The target was a DUF4426 domain-containing protein from Xanthomonadaceae. Its binding site combined a short helical stretch, nonpolar side chains on nearby strands, and loops offering asparagines, acidic residues and exposed backbone groups.

Target sequence: MRLSRIPRAVPLLAGLLLAACGGGQAPPPGVEAQAPMQEDAVAHIGDDVRVRASVLPTARLNAAVAAQYGVTPSPGTVLVLVGVRQGPETDEAALPATLDAHAFDLRGVRQDLPLRPVSSGNLLDYVGVVWITPPDSLRFDIDVRLDDGRRTRLRFSRDVFPE

Starting design, a minibinder of 65 residues: SEEYRRRKTELAKRSFKLSKEISAILSELERMAAGGDPRVREEIKEARAALTRVDRFLRKLFLFD

Folding the sequences together gives this model.
């Protein structure tokens, strides 16, 4: 009773505190040069699975974070980070998935984007690196398949700027 | 500042190590509770979800210098 109710209250409390920290940072209006805050791409599989992709300049990564993902910071690369999670936001669980991904630059040059699993504390993410020649715009195509055969596809674009 | 970046990097490393240790403790508790009282298994599951949320926010905090 008390133990089972206490953990259910934790998501609300933690969500309030951490959401305020994460949600209180409004992006500056009209400023494109602050690209690390480009919105994550999100897709859904059924009612309860979310796929979230982030594209981040590796040159700006904190050294400990870069080491954890096994990437070398460079002005010539971006990190692609994909998370697959199931359940309500207050009780999400990571799901393993099979990912097939590609990136295209503005000239239509294709790069394969192998995504490998990385455990980061209690998180599971799929991590890959794309080579870039800024300024450019990359178009991503990420196919995600769950072990039960359900699937989704993320298609989105991201501007990349000199670092 | 260079000193700020160095200190933030050290805190990130400590955070990642502590999170990994807590996750390992939770995994051991899950093995011990297997086939046992479902209330205990639910409490462990909720603790892991809370750790996951903390890890997500700390990753955001440490992502860049």

The binder formed two helices and a short tail. On the first helix, Thr9 hydrogen-bonded to target Asn62, and Phe16 lay against target Ala64, Val65 and Gln68. Binder Ser23, Arg48, Thr52 and Asp55 hydrogen-bonded to target Asn122, while the tail residues Leu63 and Phe64 covered target Leu56 and Leu61. All structures and outcomes described here were computed, not measured.

## Step 1: K8N

The swap K8N made the starting design a poorer predicted binder. Lys8, on the binder's first helix, only grazed target Asn62, as did the asparagine, so the contacts did not explain the drop. Asparagine's weaker preference for helices may have contributed. The starting sequence remained the working design.

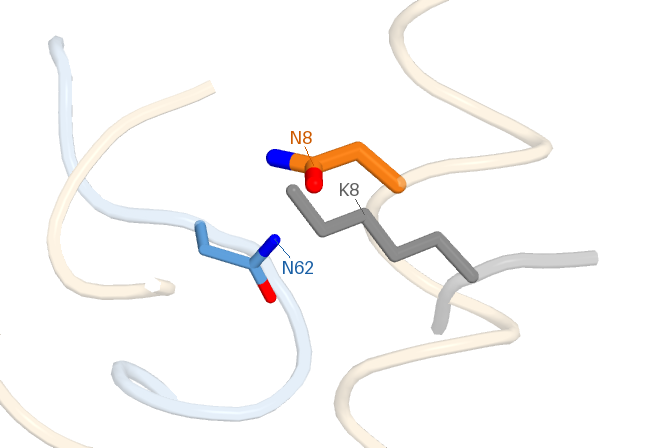
K8N beside target Asn62, with the old side chain in gray, the new one in orange and the target in blue. Throughout, dashed lines are the polar contacts of just the one model drawn; a bond that most other predictions lack is treated as absent in the text.

## Step 2: F64Y

Computed binding was essentially unchanged by F64Y, which was not kept. In the binder's tail, Phe64 had rested against target Leu56, Arg60 and Leu61. Tyrosine retained the latter two and hydrogen-bonded to the backbone of target Pro57, suggesting that the site accommodated either aromatic ring.

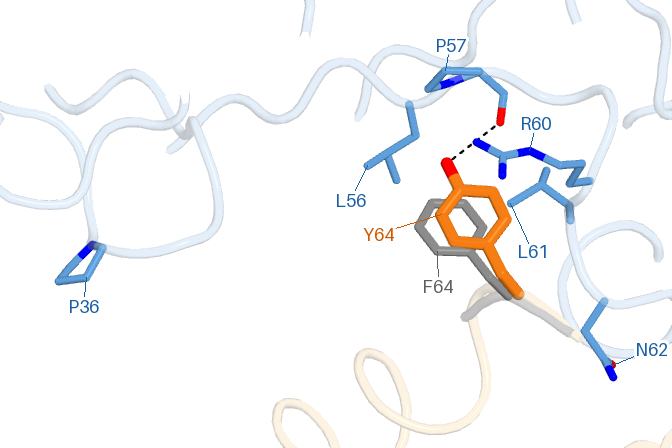
F64Y among target Leu56, Pro57, Arg60 and Leu61.

## Step 3: T9E

With T9E, computed binding went down, and the swap was dropped. Binder Thr9 had hydrogen-bonded to target Asn62 and touched Ala64, whereas glutamate lay against Ala63 instead. A new backbone hydrogen bond between binder Asp65 and target Arg60 did not compensate. A small, neutral side chain probably suited the start of the target helix better than a long, charged one.

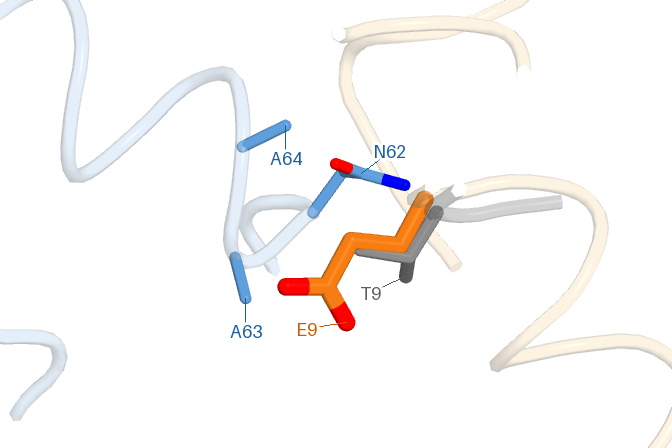
T9E next to target Asn62, Ala63 and Ala64.

## Step 4: S19I + K20E + F64Y

Together, S19I + K20E + F64Y gave a better predicted binder, which became the working design. Ser19 and Lys20, on the binder's first helix, had scarcely reached target Gly121. Both replacements packed against it, and Glu20 also hydrogen-bonded to its backbone, which glycine leaves unusually accessible. Binder Tyr64 kept target Arg60 and Leu61 as partners but exchanged Leu56 for Met37.

The binder also moved, its Arg59 losing a salt bridge to target Asp125 while gaining contact with Gln68 and a hydrogen bond to the Ser120 backbone. Since F64Y alone had been neutral, the closer fit at Gly121 was a plausible source of the gain, although no single swap could be credited.

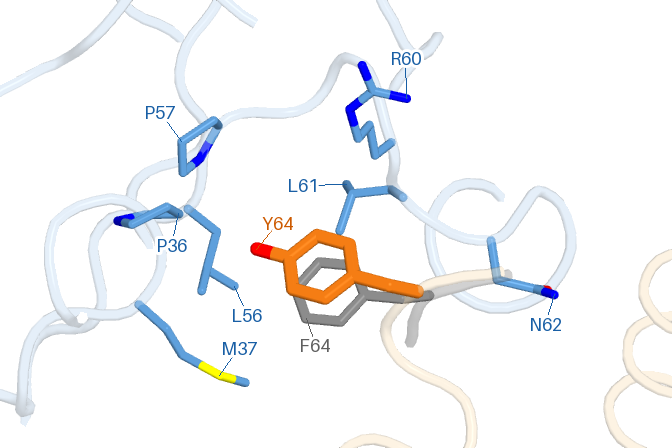
F64Y with target Met37, Leu56, Arg60 and Leu61.

## Step 5: E20K + E42R + Y64F

Computed binding fell with E20K + E42R + Y64F, and the set was discarded. Restoring lysine at binder position 20 removed the hydrogen bond and close fit to target Gly121. On the second helix, Arg42 removed an acid from the vicinity of target Asp91 but found no lasting partner. Binder Phe64 touched target Pro36 in place of Met37, and binder Arg59 left target Gln68. The loss at Gly121 was a likely cause, though it was not isolated.

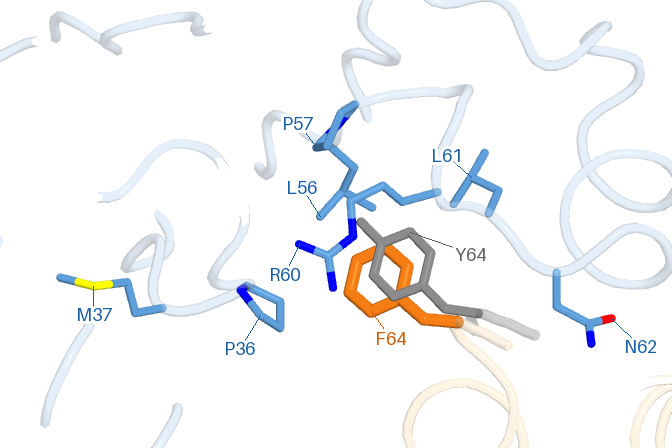
Y64F with target Pro36, Met37, Arg60 and Leu61.

## Step 6: K13E + I19V + D65N

The combination K13E + I19V + D65N left computed binding about level and was not adopted. Binder position 13 only brushed target Ala64 with either charge, and Val19 still reached target Gly121. At the binder's end, Asn65 made a backbone hydrogen bond with target Arg60 in place of aspartate's bond to Asn62. The binder shifted and its Ala49 left target Asp91, so these changes were either minor or offset one another.

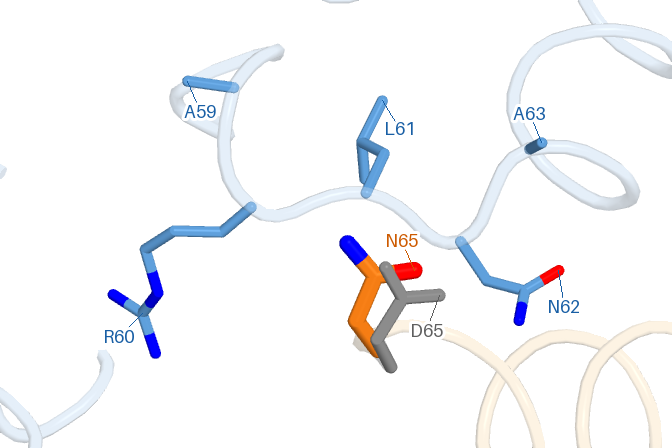
D65N near target Arg60, Leu61 and Asn62.

## Step 7: R7I

R7I made no appreciable difference to computed binding, and the working design stood. Neither side chain at this first-helix position engaged the target consistently. The backbone bond between binder Asp65 and target Arg60 appeared again, without evident benefit.

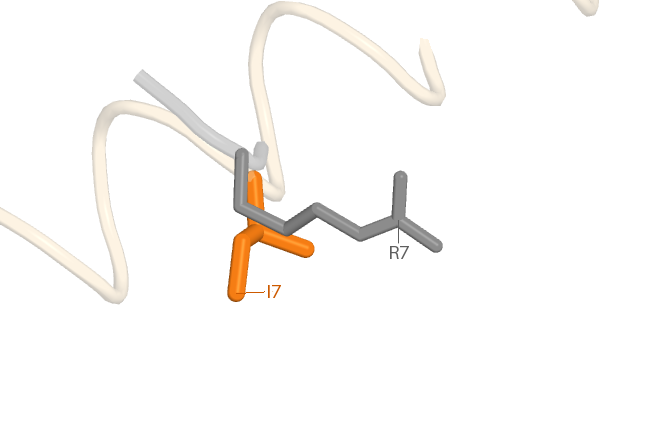
R7I, with no target residue close enough to be drawn.

## Step 8: L63D

L63D produced a far poorer predicted binder and was rejected. Leu63, in the binder's tail, had nestled against target Leu56 and Leu61. Aspartate preserved the backbone hydrogen bond with target Asn62 but lost that side-chain packing. The binder also moved, and its Arg59 parted from target Gln68. A carboxylate is costly to remove from water and poorly matched to leucines, so the large drop pointed to this nonpolar patch as an anchor.

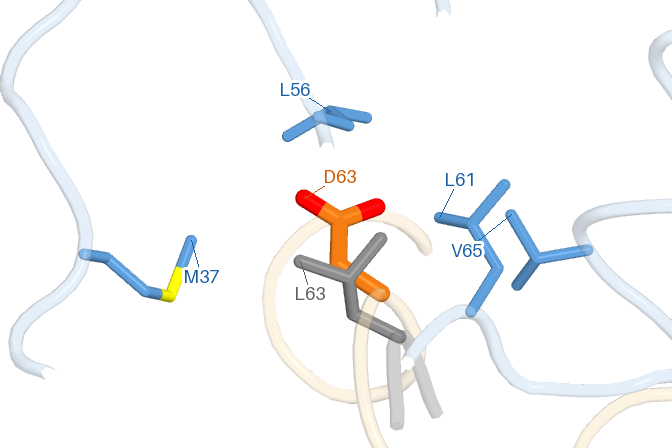
L63D facing target Met37, Leu56, Leu61 and Val65.

## Step 9: A33E

Computed binding held steady after A33E. Position 33, late in the binder's first helix, had no persistent target contact as either alanine or glutamate, leaving the added charge without a partner. Alanine was retained.

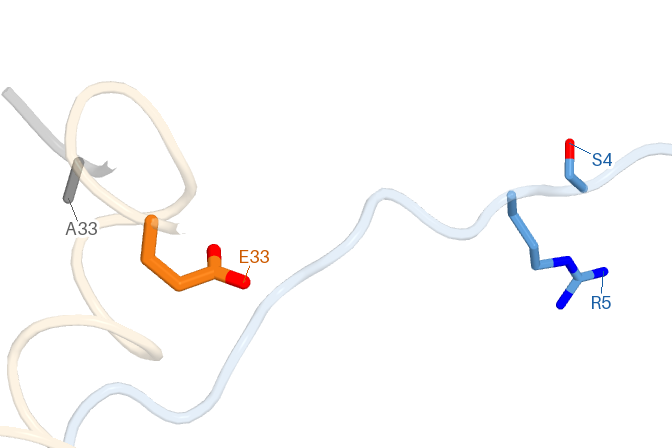
A33E with target Ser4 and Arg5.

## Step 10: A33G

A33G was neither a better nor a poorer predicted binder than the working design, and was set aside. Glycine, like alanine, formed no stable contact with the target. Although the binder settled differently, the interface apparently did not depend on this methyl group.

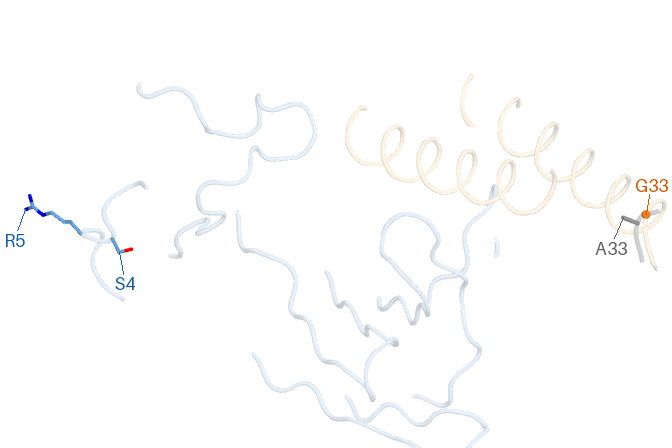
A33G with target Ser4 and Arg5.

## Step 11: E43R

Computed binding went up with E43R, and the swap entered the working design. Neither residue at this second-helix position held a target contact. Binder Asp65 gained the backbone bond to target Arg60, but that had also accompanied the neutral R7I, so the contacts did not account for the improvement. One possibility was a more favorable long-range charge balance with the target's acidic Asp91 and Glu92.

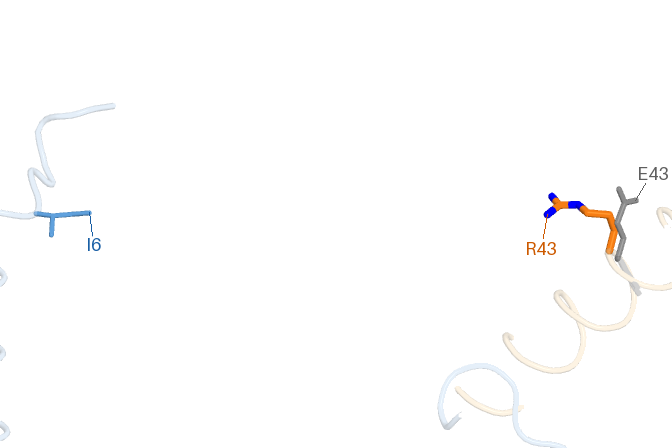
E43R with target Ile6.

## Step 12: K8N + K17R + S27E

A poorer predicted binder resulted from K8N + K17R + S27E, and none of these first-helix swaps was kept. Binder position 8 still only skimmed target Asn62, and positions 17 and 27 had no regular partners before or after. Elsewhere, binder Tyr64 gained a hydrogen bond to the target's Pro57 backbone, while binder Thr52 lost contact with target Leu123. K8N was the natural suspect, having lowered computed binding alone in the starting design.

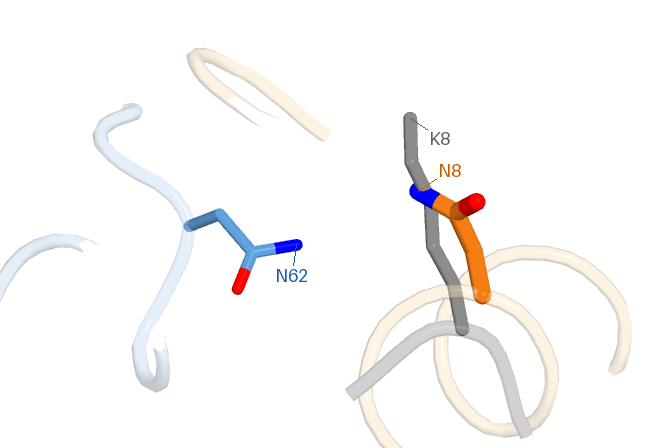
K8N beside target Asn62.

## Step 13: T9E + S27E + L61H

T9E + S27E + L61H lowered computed binding, leaving the working design in place. This time binder Glu9 kept a hydrogen bond to target Asn62, and binder positions 27 and 61 stayed out of steady contact. Binder Ser23 even gained interactions with target Gly121 and Asn122, as did binder Tyr64 with target Pro57. The contacts thus offered no clear explanation. If T9E was responsible, its cost involved more than a missing hydrogen bond.

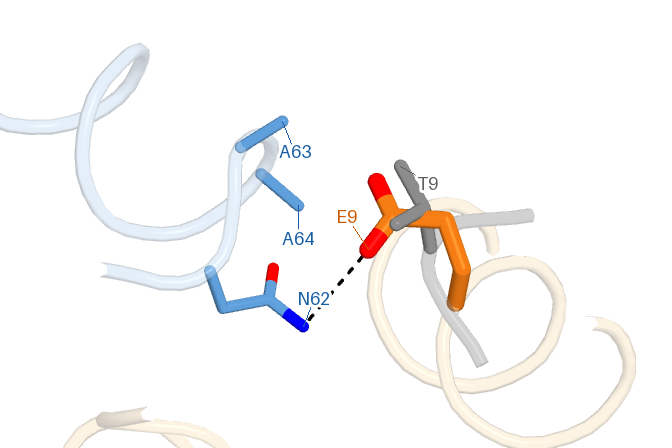
T9E alongside target Asn62, Ala63 and Ala64.

## Step 14: F16Q

With F16Q the design became a poorer predicted binder, so phenylalanine stayed. The ring of binder Phe16 had spanned Ala64, Val65 and Gln68 on the target helix. Glutamine touched and hydrogen-bonded to Gln68 but lost the nonpolar partners. Binder Thr52 also left target Leu123, while binder Tyr64 bonded to the target's Pro57 backbone. The new polar contacts apparently could not replace broad hydrophobic coverage.

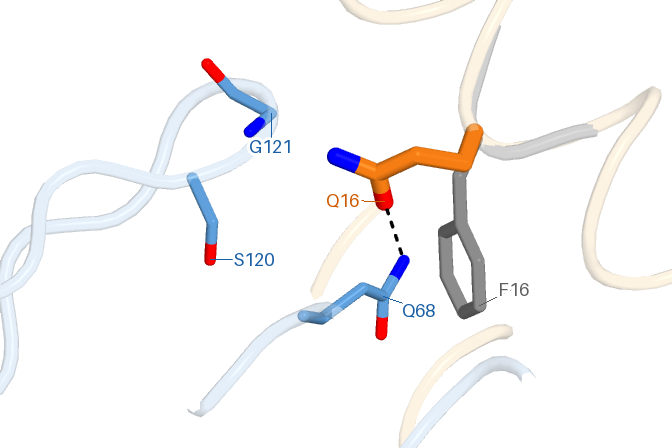
F16Q near target Gln68, Ser120 and Gly121, with the old binder overlaid on the new pose.

## Step 15: T9E + F16Q + L58Y

Computed binding dropped steeply with T9E + F16Q + L58Y, and the set was rejected. Binder Glu9 lost the bond to target Asn62 and lay against Ala63 and Ala64. It and binder Gln16 both hydrogen-bonded to the Ala64 backbone, with Gln16 also bonding to target Gln68. On the second helix, Tyr58 reached target Val65 and Gln68, where leucine had made no lasting contact.

The binder shifted, bringing its Leu18 against target Leu13 and Leu17. Meanwhile its Ile19 left target Gly121, and its Ser23 and Arg48 lost hydrogen bonds to target Asn122. The new contacts seemed to come at the expense of this loop. Because the other two swaps were each unfavorable alone, the effect of L58Y remained unknown.

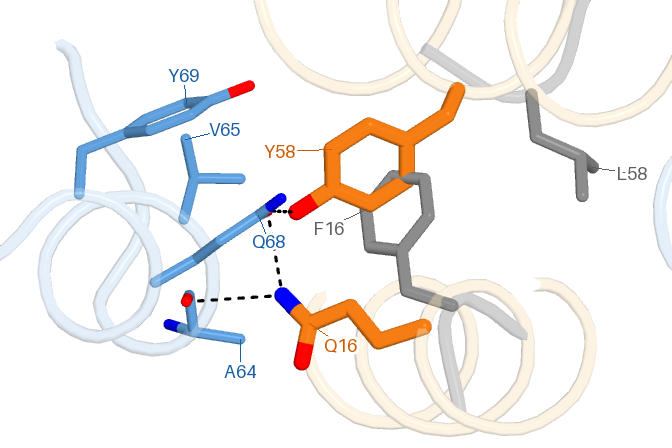
F16Q + L58Y around target Ala64, Val65, Gln68 and Tyr69, with the old binder overlaid on the new pose.

## Step 16: T9E

Applied alone to the working design, T9E again sent computed binding down and was not kept. Glutamate touched target Ala63 instead of bonding to Asn62, and binder Asp65 lost its own bond to Asn62. Binder Ser23 lost its bond to target Asn122, and binder Thr52 its contact with Leu123, although binder Tyr64 bonded to the target's Pro57 backbone. The result supported the inference that glutamate's size or charge fitted this position poorly.

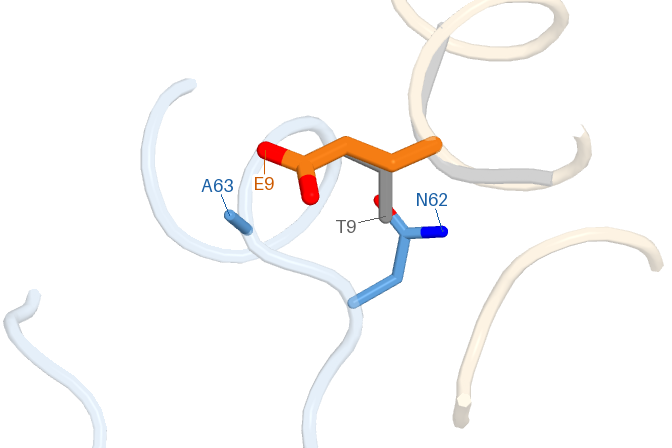
T9E beside target Asn62 and Ala63, with the old binder overlaid on the new pose.

## Step 17: S27E

S27E left computed binding much as it was, and serine was retained. Neither residue at binder position 27 engaged the target steadily. This suggested that the losses in steps 12 and 13 arose from the accompanying swaps.

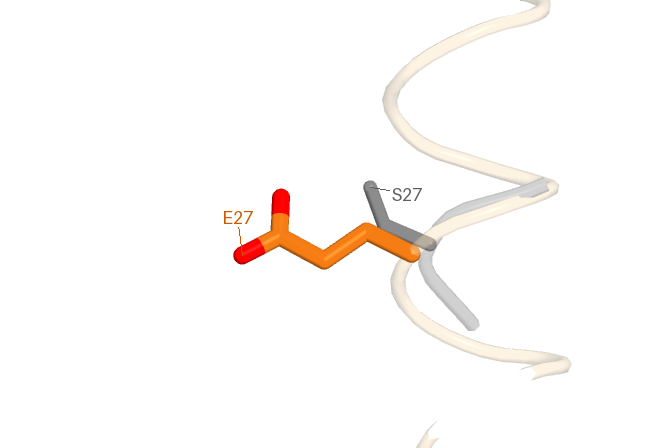
S27E, with no target residue near enough to be drawn.

## The final design and the target's preferences

The best design overall came from step 11. It carried S19I + K20E + E43R + F64Y and was a better predicted binder than the start, with a confidently modelled interface.

Final sequence: SEEYRRRKTELAKRSFKLIEEISAILSELERMAAGGDPRVRERIKEARAALTRVDRFLRKLFLYD

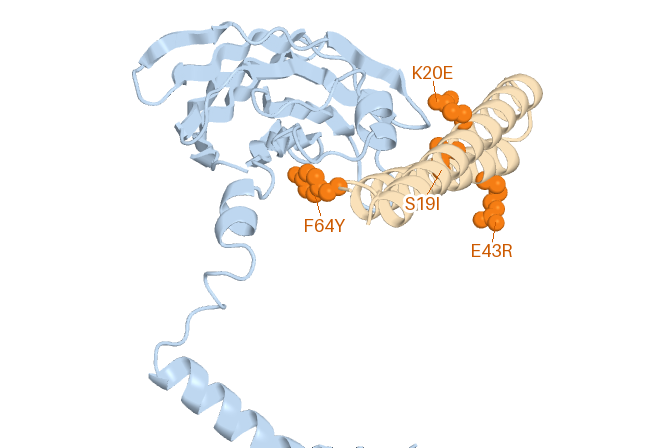
The final complex, with the target in pale blue, the binder in pale orange and the side chains of S19I + K20E + E43R + F64Y as orange spheres.

The predictions favored hydrophobic side chains over the target's nonpolar patches: leucine at binder position 63 against target Leu56 and Leu61, and phenylalanine at position 16 across target Ala64, Val65 and Gln68. Binder position 64 accepted phenylalanine or tyrosine, while position 9, beside target Asn62, preferred small, neutral threonine to glutamate.

At target Gly121, the favored design placed a branched nonpolar residue at binder position 19 and glutamate at 20, though their contributions were never separated. Binder Ser23, Arg48, Thr52 and Asp55 supplied hydrogen bonds to target Asn122, binder Arg56 paired with target Glu92, and binder Arg59 bonded to target Ser120, but none of these was varied. Outside the direct contacts, arginine was favored over glutamate at binder position 43, and positions 7, 27 and 33 tolerated the swaps tried.

The predictions argued most strongly against aspartate at binder position 63, and also against glutamine at 16, glutamate at 9 and asparagine at 8. Added hydrogen bonds did not rescue computed binding when the hydrophobic packing of Phe16 was given up.